Side-chain swaps in a minibinder against an AhpD family alkylhydroperoxidase

The target is an AhpD family alkylhydroperoxidase from Chitinophaga: MHTFCIPTKEDVSPLNKKYFDYFNDKLGIMPNLYAMLALSDTALDTYVRLQSRKQLLTIEEKEVISLVVGAFNESAYCLQSHAMIASLNGFSEQQIGQIKAGTAAFDLKYDTLARLTHSMMLNRCKPEESTLDQFFAMGYTNAHLVDVVLCIGANMISNMLTRTMNVPLDNPPEISI

The starting design is a 63-residue minibinder: MLSKKEKRAEYLLSRAFSYRLMGRAAEILASNGGDAEKAEKDYQKAFKEYKKEYLELLKEIRK

Co-folded model of the target and the binder:
């Protein structure tokens, strides 16, 4: 059985040291996912840029996708953060539960995204044609589909890393006001 | 005096804003080439915006 140690600032590249210093200065904590990505000289910066790129999906749409993927892959780490962010962005506990199960019957647009995402996960990337038909019928474009795929991909990265390396949950300090 | 329910709601709100701030802070640093000094202005703007929202939601919890 492999045991994975969370790296410290002393163990990482100069670029990763900047991320450690920044998060410790601004938040009092280096998130464990980010620390594990910092085992690679370039992975953390690349991951952050992937997540922060200009794209067509709203925060709410991205959280729908992230909750479906995280629940499907059973990543406790990723589900904790995405459930908190989704709650902040107006989703109720009951709605989050639906989304985790691959649907969002309370809102046709979120339901379309949840079903498409879940179908891609279930069918090893090739969704049921009906979920794609509904996605385009909602007015989404091919560019939106690419952004959905990248969102799923980013969640696969974090889900796989956190589950494979047993990344512990974070315990961030309370925001000081 | 805060009730047990109110203390839990405040805890969850604080955690949610911490997660949101972590993500945004990462974006800002990356957008500035990993240069924390260049990132400072953008970070402080984002922090002020998030703090304002956090305080408004906290008021609603406390009624």
């Amino acid at each position: 059985m492999h045991t994975f140690c969370i790296p410290t600032k002393e163990d990482v590249s100069p670029l990763n040291k900047k991320y450690f210093d920044y998060f410790n200065d601004k938040l009092g904590i280096m998130p464990n996912l980010y620390a594990m990505l910092a085992l690679s000289d370039t992975a953390l910066d690349t991951y952050v840029r992937l997540q922060s790129r200009k794209q067509l999906l709203t925060i709410e749409e991205k959280e729908v996708i992230s909750l479906v993927v995280g629940a499907f892959n059973e990543s406790a780490y990723c589900l904790q953060s995405h459930a908190m962010i989704a709650s902040l962005n107006g989703f109720s506990e009951q709605q989050i539960g639906q989304i985790k199960a691959g649907t969002a019957a309370f809102d046709l647009k979120y339901d379309t995204l949840a079903r498409l995402t879940h179908s891609m996960m279930l069918n090893r990337c090739k969704p049921e044609e009906s979920t794609l038909d509904q996605f385009f019928a909602m007015g989404y474009t091919n560019a939106h589909l690419v952004d959905v795929v990248l969102c799923i991909g980013a969640n696969m990265i974090s889900n796989m890393l956190t589950r494979t390396m047993n990344v512990p949950l974070d315990n961030p300090p309370e925001i000081s006001i | 005096m805060l009730s047990k329910k109110e203390k839990r709601a405040e805890y969850l709100l604080s955690r949610a804003f911490s997660y949101r701030l972590m993500g945004r802070a990462a974006e800002i640093l990356a957008s500035n080439g990993g240069d924390a000094e260049k990132a400072e202005k953008d970070y402080q703007k984002a922090f002020k915006e998030y703090k304002k929202e956090y305080l408004e939601l906290l008021k609603e919890i406390r009624k």

All structures here are computer models, and the effects on binding are predicted from them rather than measured.

The first mutant changes the binder's alanine 16 to tyrosine, alanine 26 to tryptophan and lysine 51 to tyrosine. Ala16 rests on target Met84 and Leu88, Ala26 on target Phe23, Tyr34 and Val48, and Lys51 on target Ile177. Predicted affinity is much lower, and no reliable bound pose emerges. Large rings probably cannot fit where the alanines sat, though no one swap can be blamed.

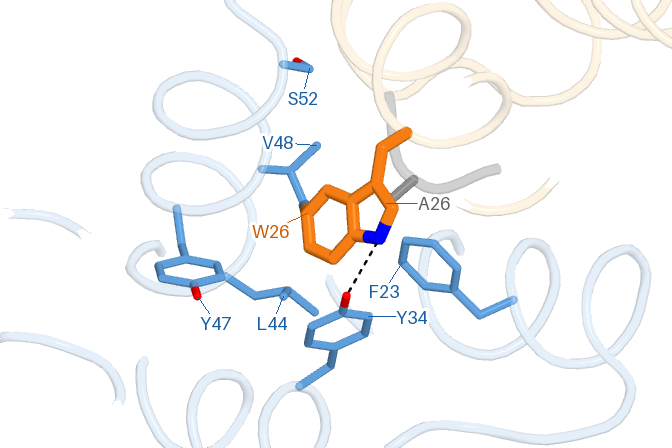
Binder alanine 26 to tryptophan near target Phe23, Tyr34 and Val48, with the old side chain gray, the new one orange and target residues blue. Dashes in these pictures mark polar contacts in a single prediction; the text goes by what most predictions agree on, which may be fewer bonds.

Back on the parent, still the starting design, we change glutamate 40 to aspartate. Glu40 forms a salt bridge with target Lys26. Predicted affinity is about the same. The shorter acid keeps the bridge and packs against the lysine, but lies near the like charge of target Asp25. The parent stays.

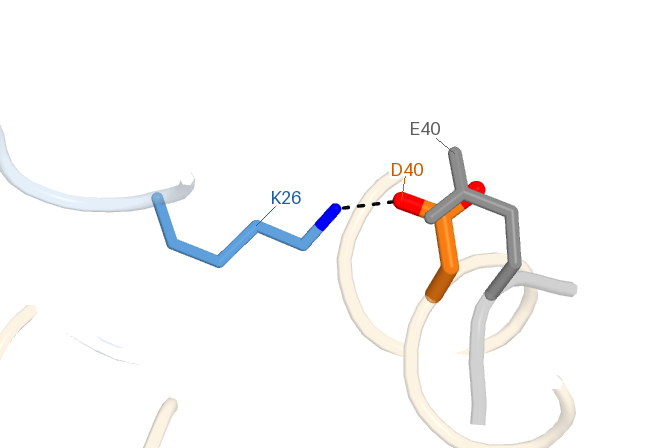
Binder glutamate 40 to aspartate beside target Lys26.

Next comes alanine 30 to valine. Ala30 touches target Val48 and Arg49, with a backbone hydrogen bond to the arginine. This mutant outperforms the parent in silico by a wide margin and replaces it. Valine stays against both residues and also reaches target Ser52, while the hydrogen bond no longer appears and binder Ala26 draws away from target Tyr34 and Val48. The branched side chain likely fills space that a methyl group left empty.

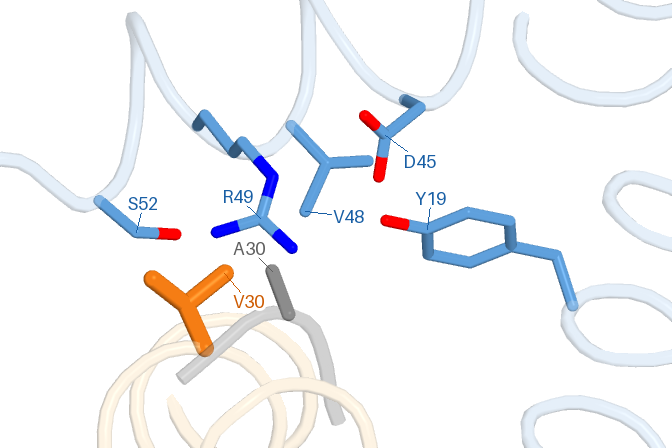
Binder alanine 30 to valine among target Val48, Arg49 and Ser52.

On the Val30 parent we try leucine 55 to lysine, at a second-helix position that now has no consistent contact with the target. Predicted affinity hardly moves. Lysine lies against target Ile177, apparently too peripheral a contact to matter, and the swap is dropped.

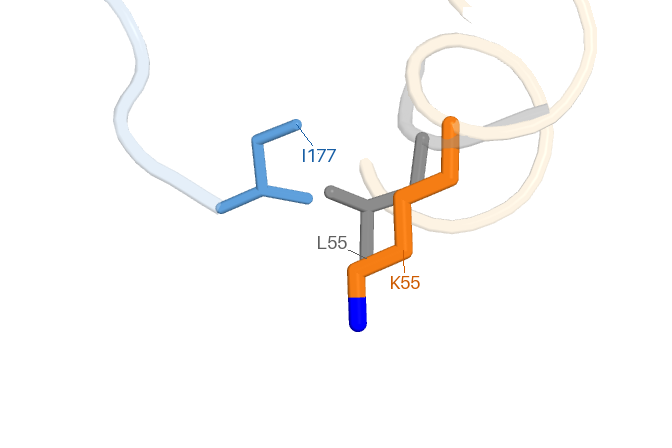
Binder leucine 55 to lysine beside target Ile177.

Another mutant combines serine 14 to leucine, arginine 20 to alanine and valine 30 to leucine. Ser14 touches target Glu174 and hydrogen-bonds to the backbone of target Ile175, Arg20 lies on target Leu88, and Val30 meets target Val48, Arg49 and Ser52. It underperforms badly in silico. Leu14 and Ala20 only graze the target, Leu30 misses target Ser52, and binder Ser18 loses its hydrogen bond to the backbone of target Pro173. A disturbed hold on the target's C-terminal loop may be part of the cost.

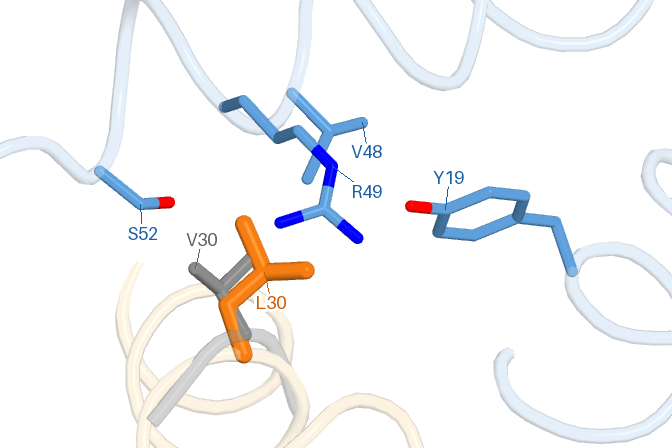
Binder valine 30 to leucine near target Val48, Arg49 and Ser52.

Glutamate 40 to aspartate returns, now with Val30 present. Here Glu40 bridges to target Lys26 and already sits near target Asp25. Again predicted affinity is essentially unchanged. Aspartate keeps both the attraction and the nearby repulsion, so either acid seems to serve, and the parent keeps glutamate.

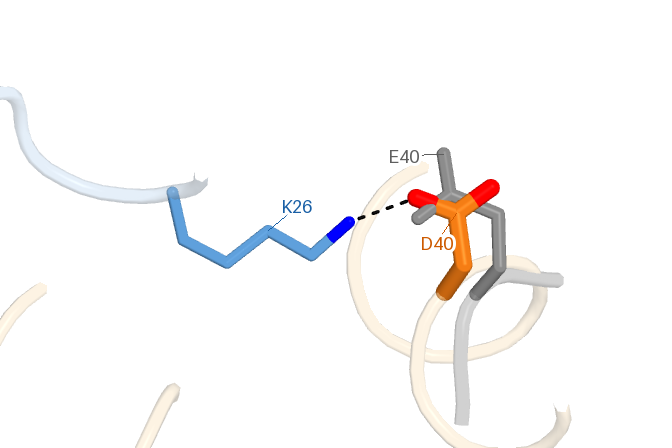
Binder glutamate 40 to aspartate in the Val30 design, with target Lys26.

Then we have alanine 26 to leucine, where the parent's methyl group rests on target Phe23. Predicted affinity falls steeply. Leucine touches target Tyr34 and Val48 as well as Phe23, so a lack of contact is hardly the trouble. More likely it crowds a shallow recess and keeps the helix from seating, which would also fit the earlier tryptophan mutant.

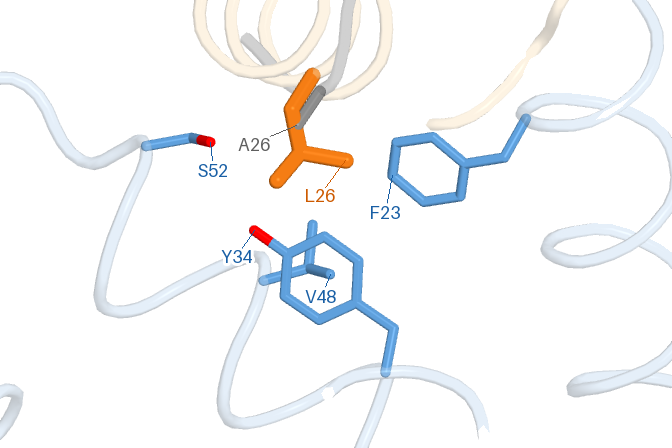
Binder leucine replacing alanine 26 among target Phe23, Tyr34 and Val48.

Earlier in that helix, we change tyrosine 11 to asparagine, leucine 13 to tyrosine and serine 14 to aspartate. Tyr11 only brushes target Asn171 and Glu174, and Leu13 target Leu88, while Ser14 touches target Glu174 and bonds to the target's Ile175 backbone. The mutant is far behind the parent in silico, with no trustworthy pose. An acid placed beside target Glu174 is a plausible culprit, but the swaps are not separated.

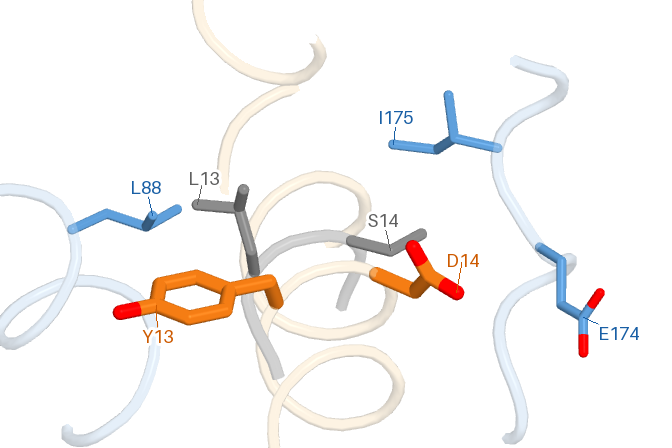
Binder serine 14 to aspartate and leucine 13 to tyrosine, with target Leu88, Glu174 and Ile175.

The following mutant carries arginine 15 to tyrosine, alanine 16 to leucine and lysine 51 to tryptophan. Arg15 lies across target Met84 and Pro172 and hydrogen-bonds to the backbone of target Asp170. Ala16 sits on target Met84 and Leu88, and Lys51 on target Ile177. Predicted affinity is far lower, and the binder's placement becomes uncertain. Losing the arginine's bond could hurt, as could bulk at 16 or 51, a feature shared with the first mutant.

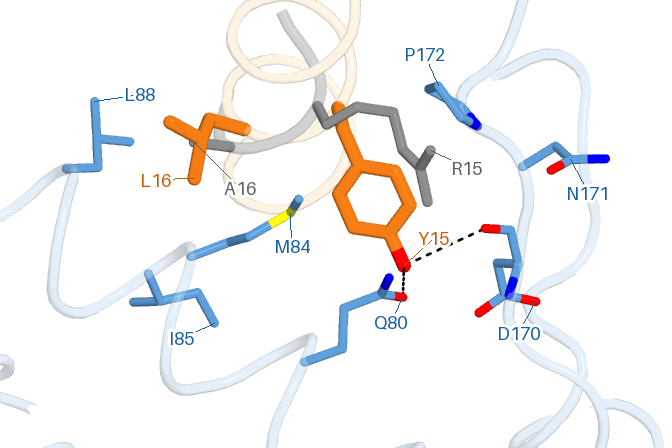
Binder arginine 15 to tyrosine and alanine 16 to leucine near target Met84, Leu88, Asp170 and Pro172.

Tyrosine 43 to phenylalanine is tested alone. Tyr43 leans on target Lys26 and hydrogen-bonds to its backbone. In silico, mutant and parent are about level. The ring still leans on the lysine, suggesting that the lost hydroxyl contributes little. The parent is retained.

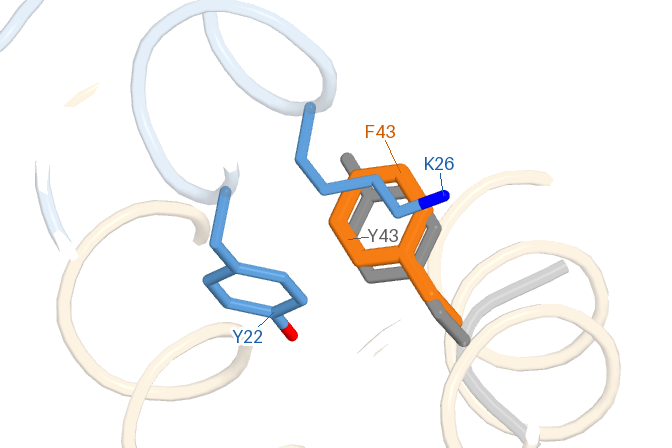
Binder tyrosine 43 to phenylalanine, with target Tyr22 and Lys26.

Now we combine glutamate 27 to threonine, alanine 39 to leucine and tyrosine 54 to serine. Glu27 touches target Ser52, Ala39 just reaches target Tyr22, and Tyr54 lies on target Ile175. The mutant strongly underperforms in silico and has no dependable pose. Removing the ring at 54 or crowding target Tyr22 might be responsible, but there are no contacts to settle it.

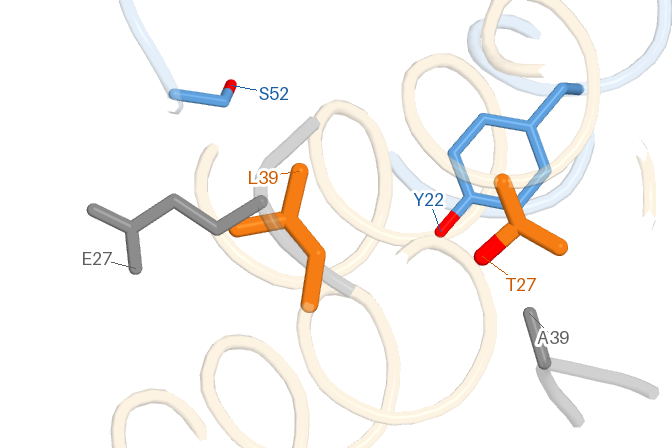
Binder glutamate 27 to threonine and alanine 39 to leucine, overlaid on the parent's pose, with target Tyr22 and Ser52.

Next are tyrosine 11 to alanine, tyrosine 19 to aspartate and alanine 26 to serine. Tyr11 skims target Asn171 and Glu174, and Ala26 rests on target Phe23. Tyr19 hydrogen-bonds to target Gln80 and packs against target Ser81, Met84 and Ile85. Predicted affinity drops sharply. Asp19 retains only target Ile85, Ser26 makes glancing contacts, Ala11 has no lasting ones, and binder Ser14 releases the target's loop. Trading a ring for a charge on a largely nonpolar patch is probably costly, although the other swaps may contribute.

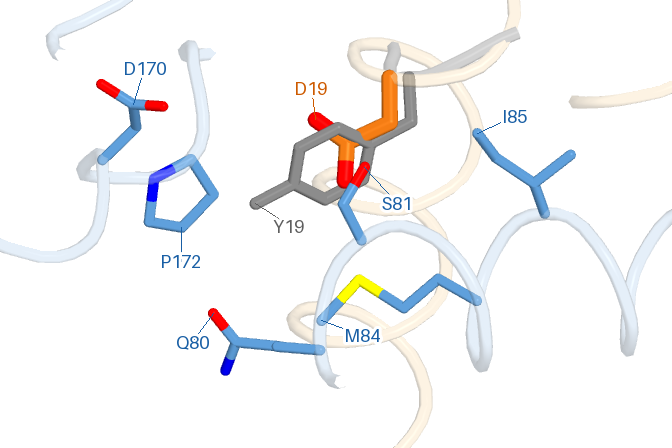
Binder tyrosine 19 to aspartate near target Gln80, Ser81, Met84 and Ile85.

We then make glutamate 27 to aspartate, tyrosine 43 to phenylalanine and lysine 51 to glutamate. The old residues contact target Ser52, Lys26 and Ile177, respectively. Predicted affinity shows no real change. Asp27 hydrogen-bonds to target Ser52, Phe43 stays on target Lys26, and Glu51 only grazes target Ser176 and Ile177. These positions seem tolerant, unless small gains and losses cancel, and none of the swaps is kept.

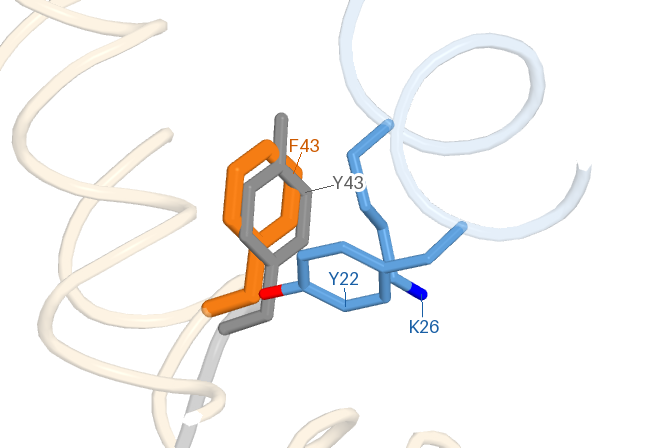
Binder tyrosine 43 to phenylalanine in this triple mutant, with target Tyr22 and Lys26.

Another set is glutamate 6 to threonine, methionine 22 to isoleucine and leucine 29 to phenylalanine. Glu6 makes no regular target contact, Met22 sits on target Leu27 and Pro31, and Leu29 on target Tyr19 and Tyr22. Predicted affinity is higher, and this mutant becomes the parent. Thr6 stays clear of the target, Ile22 keeps methionine's partners, and Phe29 adds target Lys18 to the tyrosines. Binder Ala26 returns to target Tyr34 and Val48, though Val30 leaves target Ser52. A ring against the tyrosines and a less flexible side chain at 22 could each help, so the credit is shared among the set.

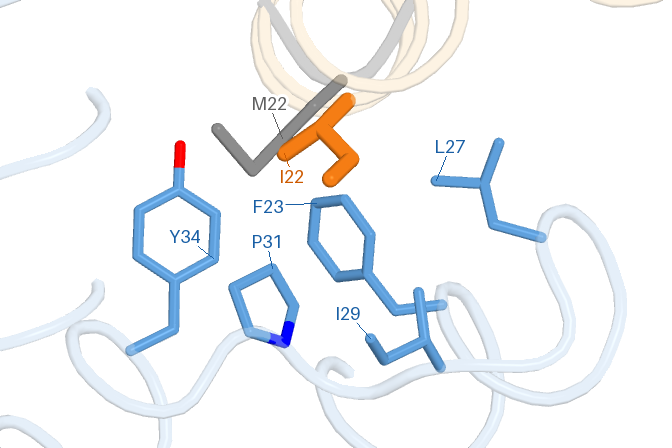
Binder methionine 22 to isoleucine near target Phe23, Leu27 and Pro31.

From this parent we try alanine 25 to proline, phenylalanine 29 to histidine and tyrosine 43 to phenylalanine. Ala25 touches target Tyr22 and makes a backbone hydrogen bond with it, Phe29 lies on target Lys18, Tyr19 and Tyr22, and Tyr43 holds target Lys26. The mutant underperforms heavily in silico, without a convincing pose. Since Phe43 was harmless before, suspicion falls on proline breaking the helix or the more polar histidine weakening the aromatic packing.

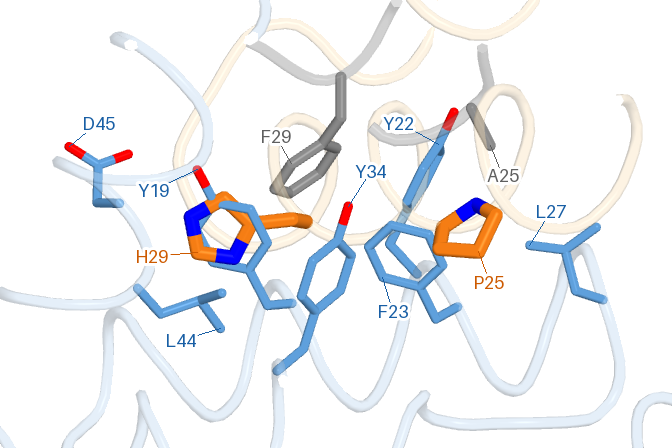
Binder phenylalanine 29 to histidine and alanine 25 to proline, overlaid on the parent's pose, with target Tyr19, Tyr22 and Phe23.

Leucine 55 to phenylalanine follows, with Leu55 now resting on target Ile177. Predicted affinity stays roughly where it was. The ring meets the same residue, again suggesting an undemanding edge position, and leucine remains.

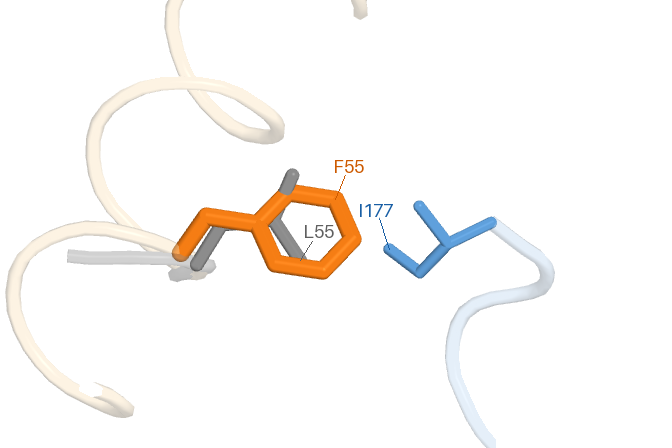
Binder leucine 55 to phenylalanine beside target Ile177.

The next mutant has tyrosine 19 to phenylalanine, tyrosine 43 to phenylalanine and phenylalanine 47 to leucine. Tyr19 hydrogen-bonds to target Gln80 and packs against it and target Ser81, Met84, Ile85 and Pro172. Tyr43 touches and bonds to target Lys26, while Phe47 has no stable target contact. The mutant outperforms the parent in silico, and all three swaps are carried forward. Phe19 gives up the hydrogen bond and target Ile85 but keeps the rest, Phe43 adds target Leu27, and Leu47 remains off the interface. Binder Lys51 gains target Ile175 and a hydrogen bond to the target's Ser176 backbone. Phe43 alone was neutral in an earlier parent, so the benefit may come from not burying a hydroxyl at 19, or from repacking around 47.

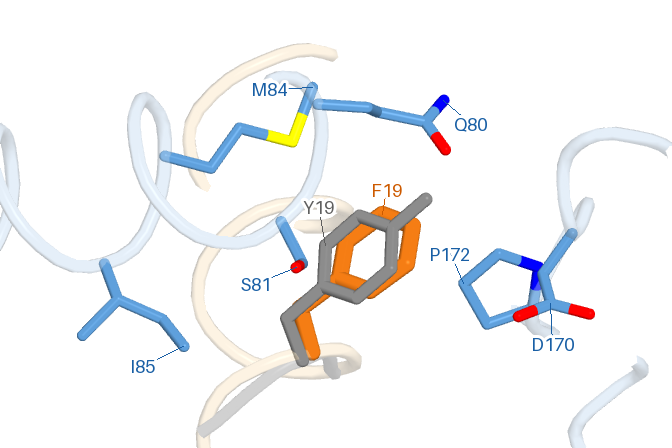
Binder tyrosine 19 to phenylalanine among target Gln80, Ser81, Met84 and Pro172.

On that parent we make phenylalanine 17 to tyrosine, alanine 25 to glutamate and leucine 57 to methionine. Phe17 spans target Leu88 and Ile175. Ala25 sits on target Tyr22 and Leu27, keeping its backbone bond to the tyrosine, and Leu57 brushes target Leu88. Predicted affinity is much lower, and the model finds no secure pose. A long, charged side chain in the snug space at 25 is one likely cause, and a hydroxyl in the nonpolar contact at 17 is another.

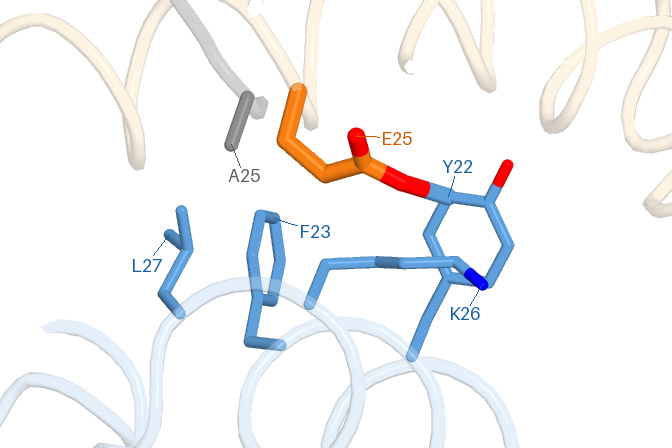
Binder alanine 25 to glutamate near target Tyr22, Phe23, Lys26 and Leu27.

We also combine isoleucine 22 to asparagine, isoleucine 28 to alanine and leucine 57 to tyrosine. Ile22 packs against target Leu27 and Pro31, while Ile28 and Leu57 lightly touch target Tyr22 and Leu88, respectively. In silico this underperforms the parent by a large margin. Asn22 loses target Pro31, Ala28 remains marginal, and binder Ala26 slips off target Tyr34. Tyr57 gains a hydrogen bond to the target's Leu88 backbone, but that does not rescue the mutant. A polar amide in the hydrophobic site at 22 is the likeliest liability, though it is not tested alone.

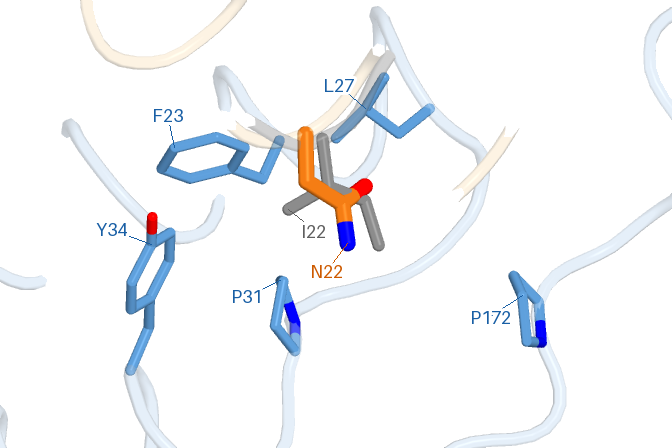
Binder isoleucine 22 to asparagine near target Leu27, Pro31 and Tyr34.

The best design overall carries Thr6, Phe19, Ile22, Phe29, Val30, Phe43 and Leu47. Its modelled interface is confident and its predicted affinity far higher than at the start: MLSKKTKRAEYLLSRAFSFRLIGRAAEIFVSNGGDAEKAEKDFQKALKEYKKEYLELLKEIRK

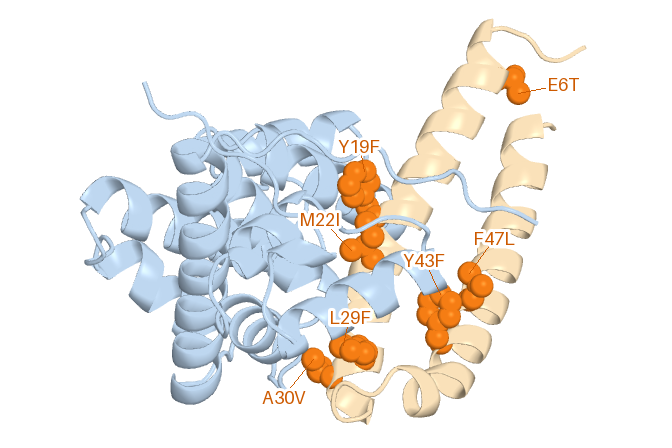
The final complex, with the target pale blue, the binder pale orange and side chains that differ from the start as orange spheres.

The predictions favor a binder whose first helix lies close against the target, with nonpolar side chains sized to each site. The clearest evidence is at binder positions 30 and 26, where valine beats alanine against target Val48 and Arg49, and alanine beats leucine beside target Phe23, Tyr34 and Val48. Combined swaps support phenylalanine at 19 against target Met84 and Pro172, a hydrophobe such as isoleucine at 22 on target Leu27 and Pro31, and phenylalanine at 29 on target Tyr19 and Tyr22. They also suggest keeping the binder's Ala16 and Ala25 small and its Phe17 nonpolar.

Toward the target's C-terminal loop, the favored models retain binder Ser14 and the hydrogen bonds from binder Arg15 and Ser18. The second helix looks more forgiving, accepting either acid at 40 and either tyrosine or phenylalanine at 43 beside target Lys26, and varied side chains at 55. The predictions argue most directly against bulk at 26 and, more tentatively, against bulk at 16, proline or charge at 25, an acid at 14, and charged or small polar side chains at 19 and 22.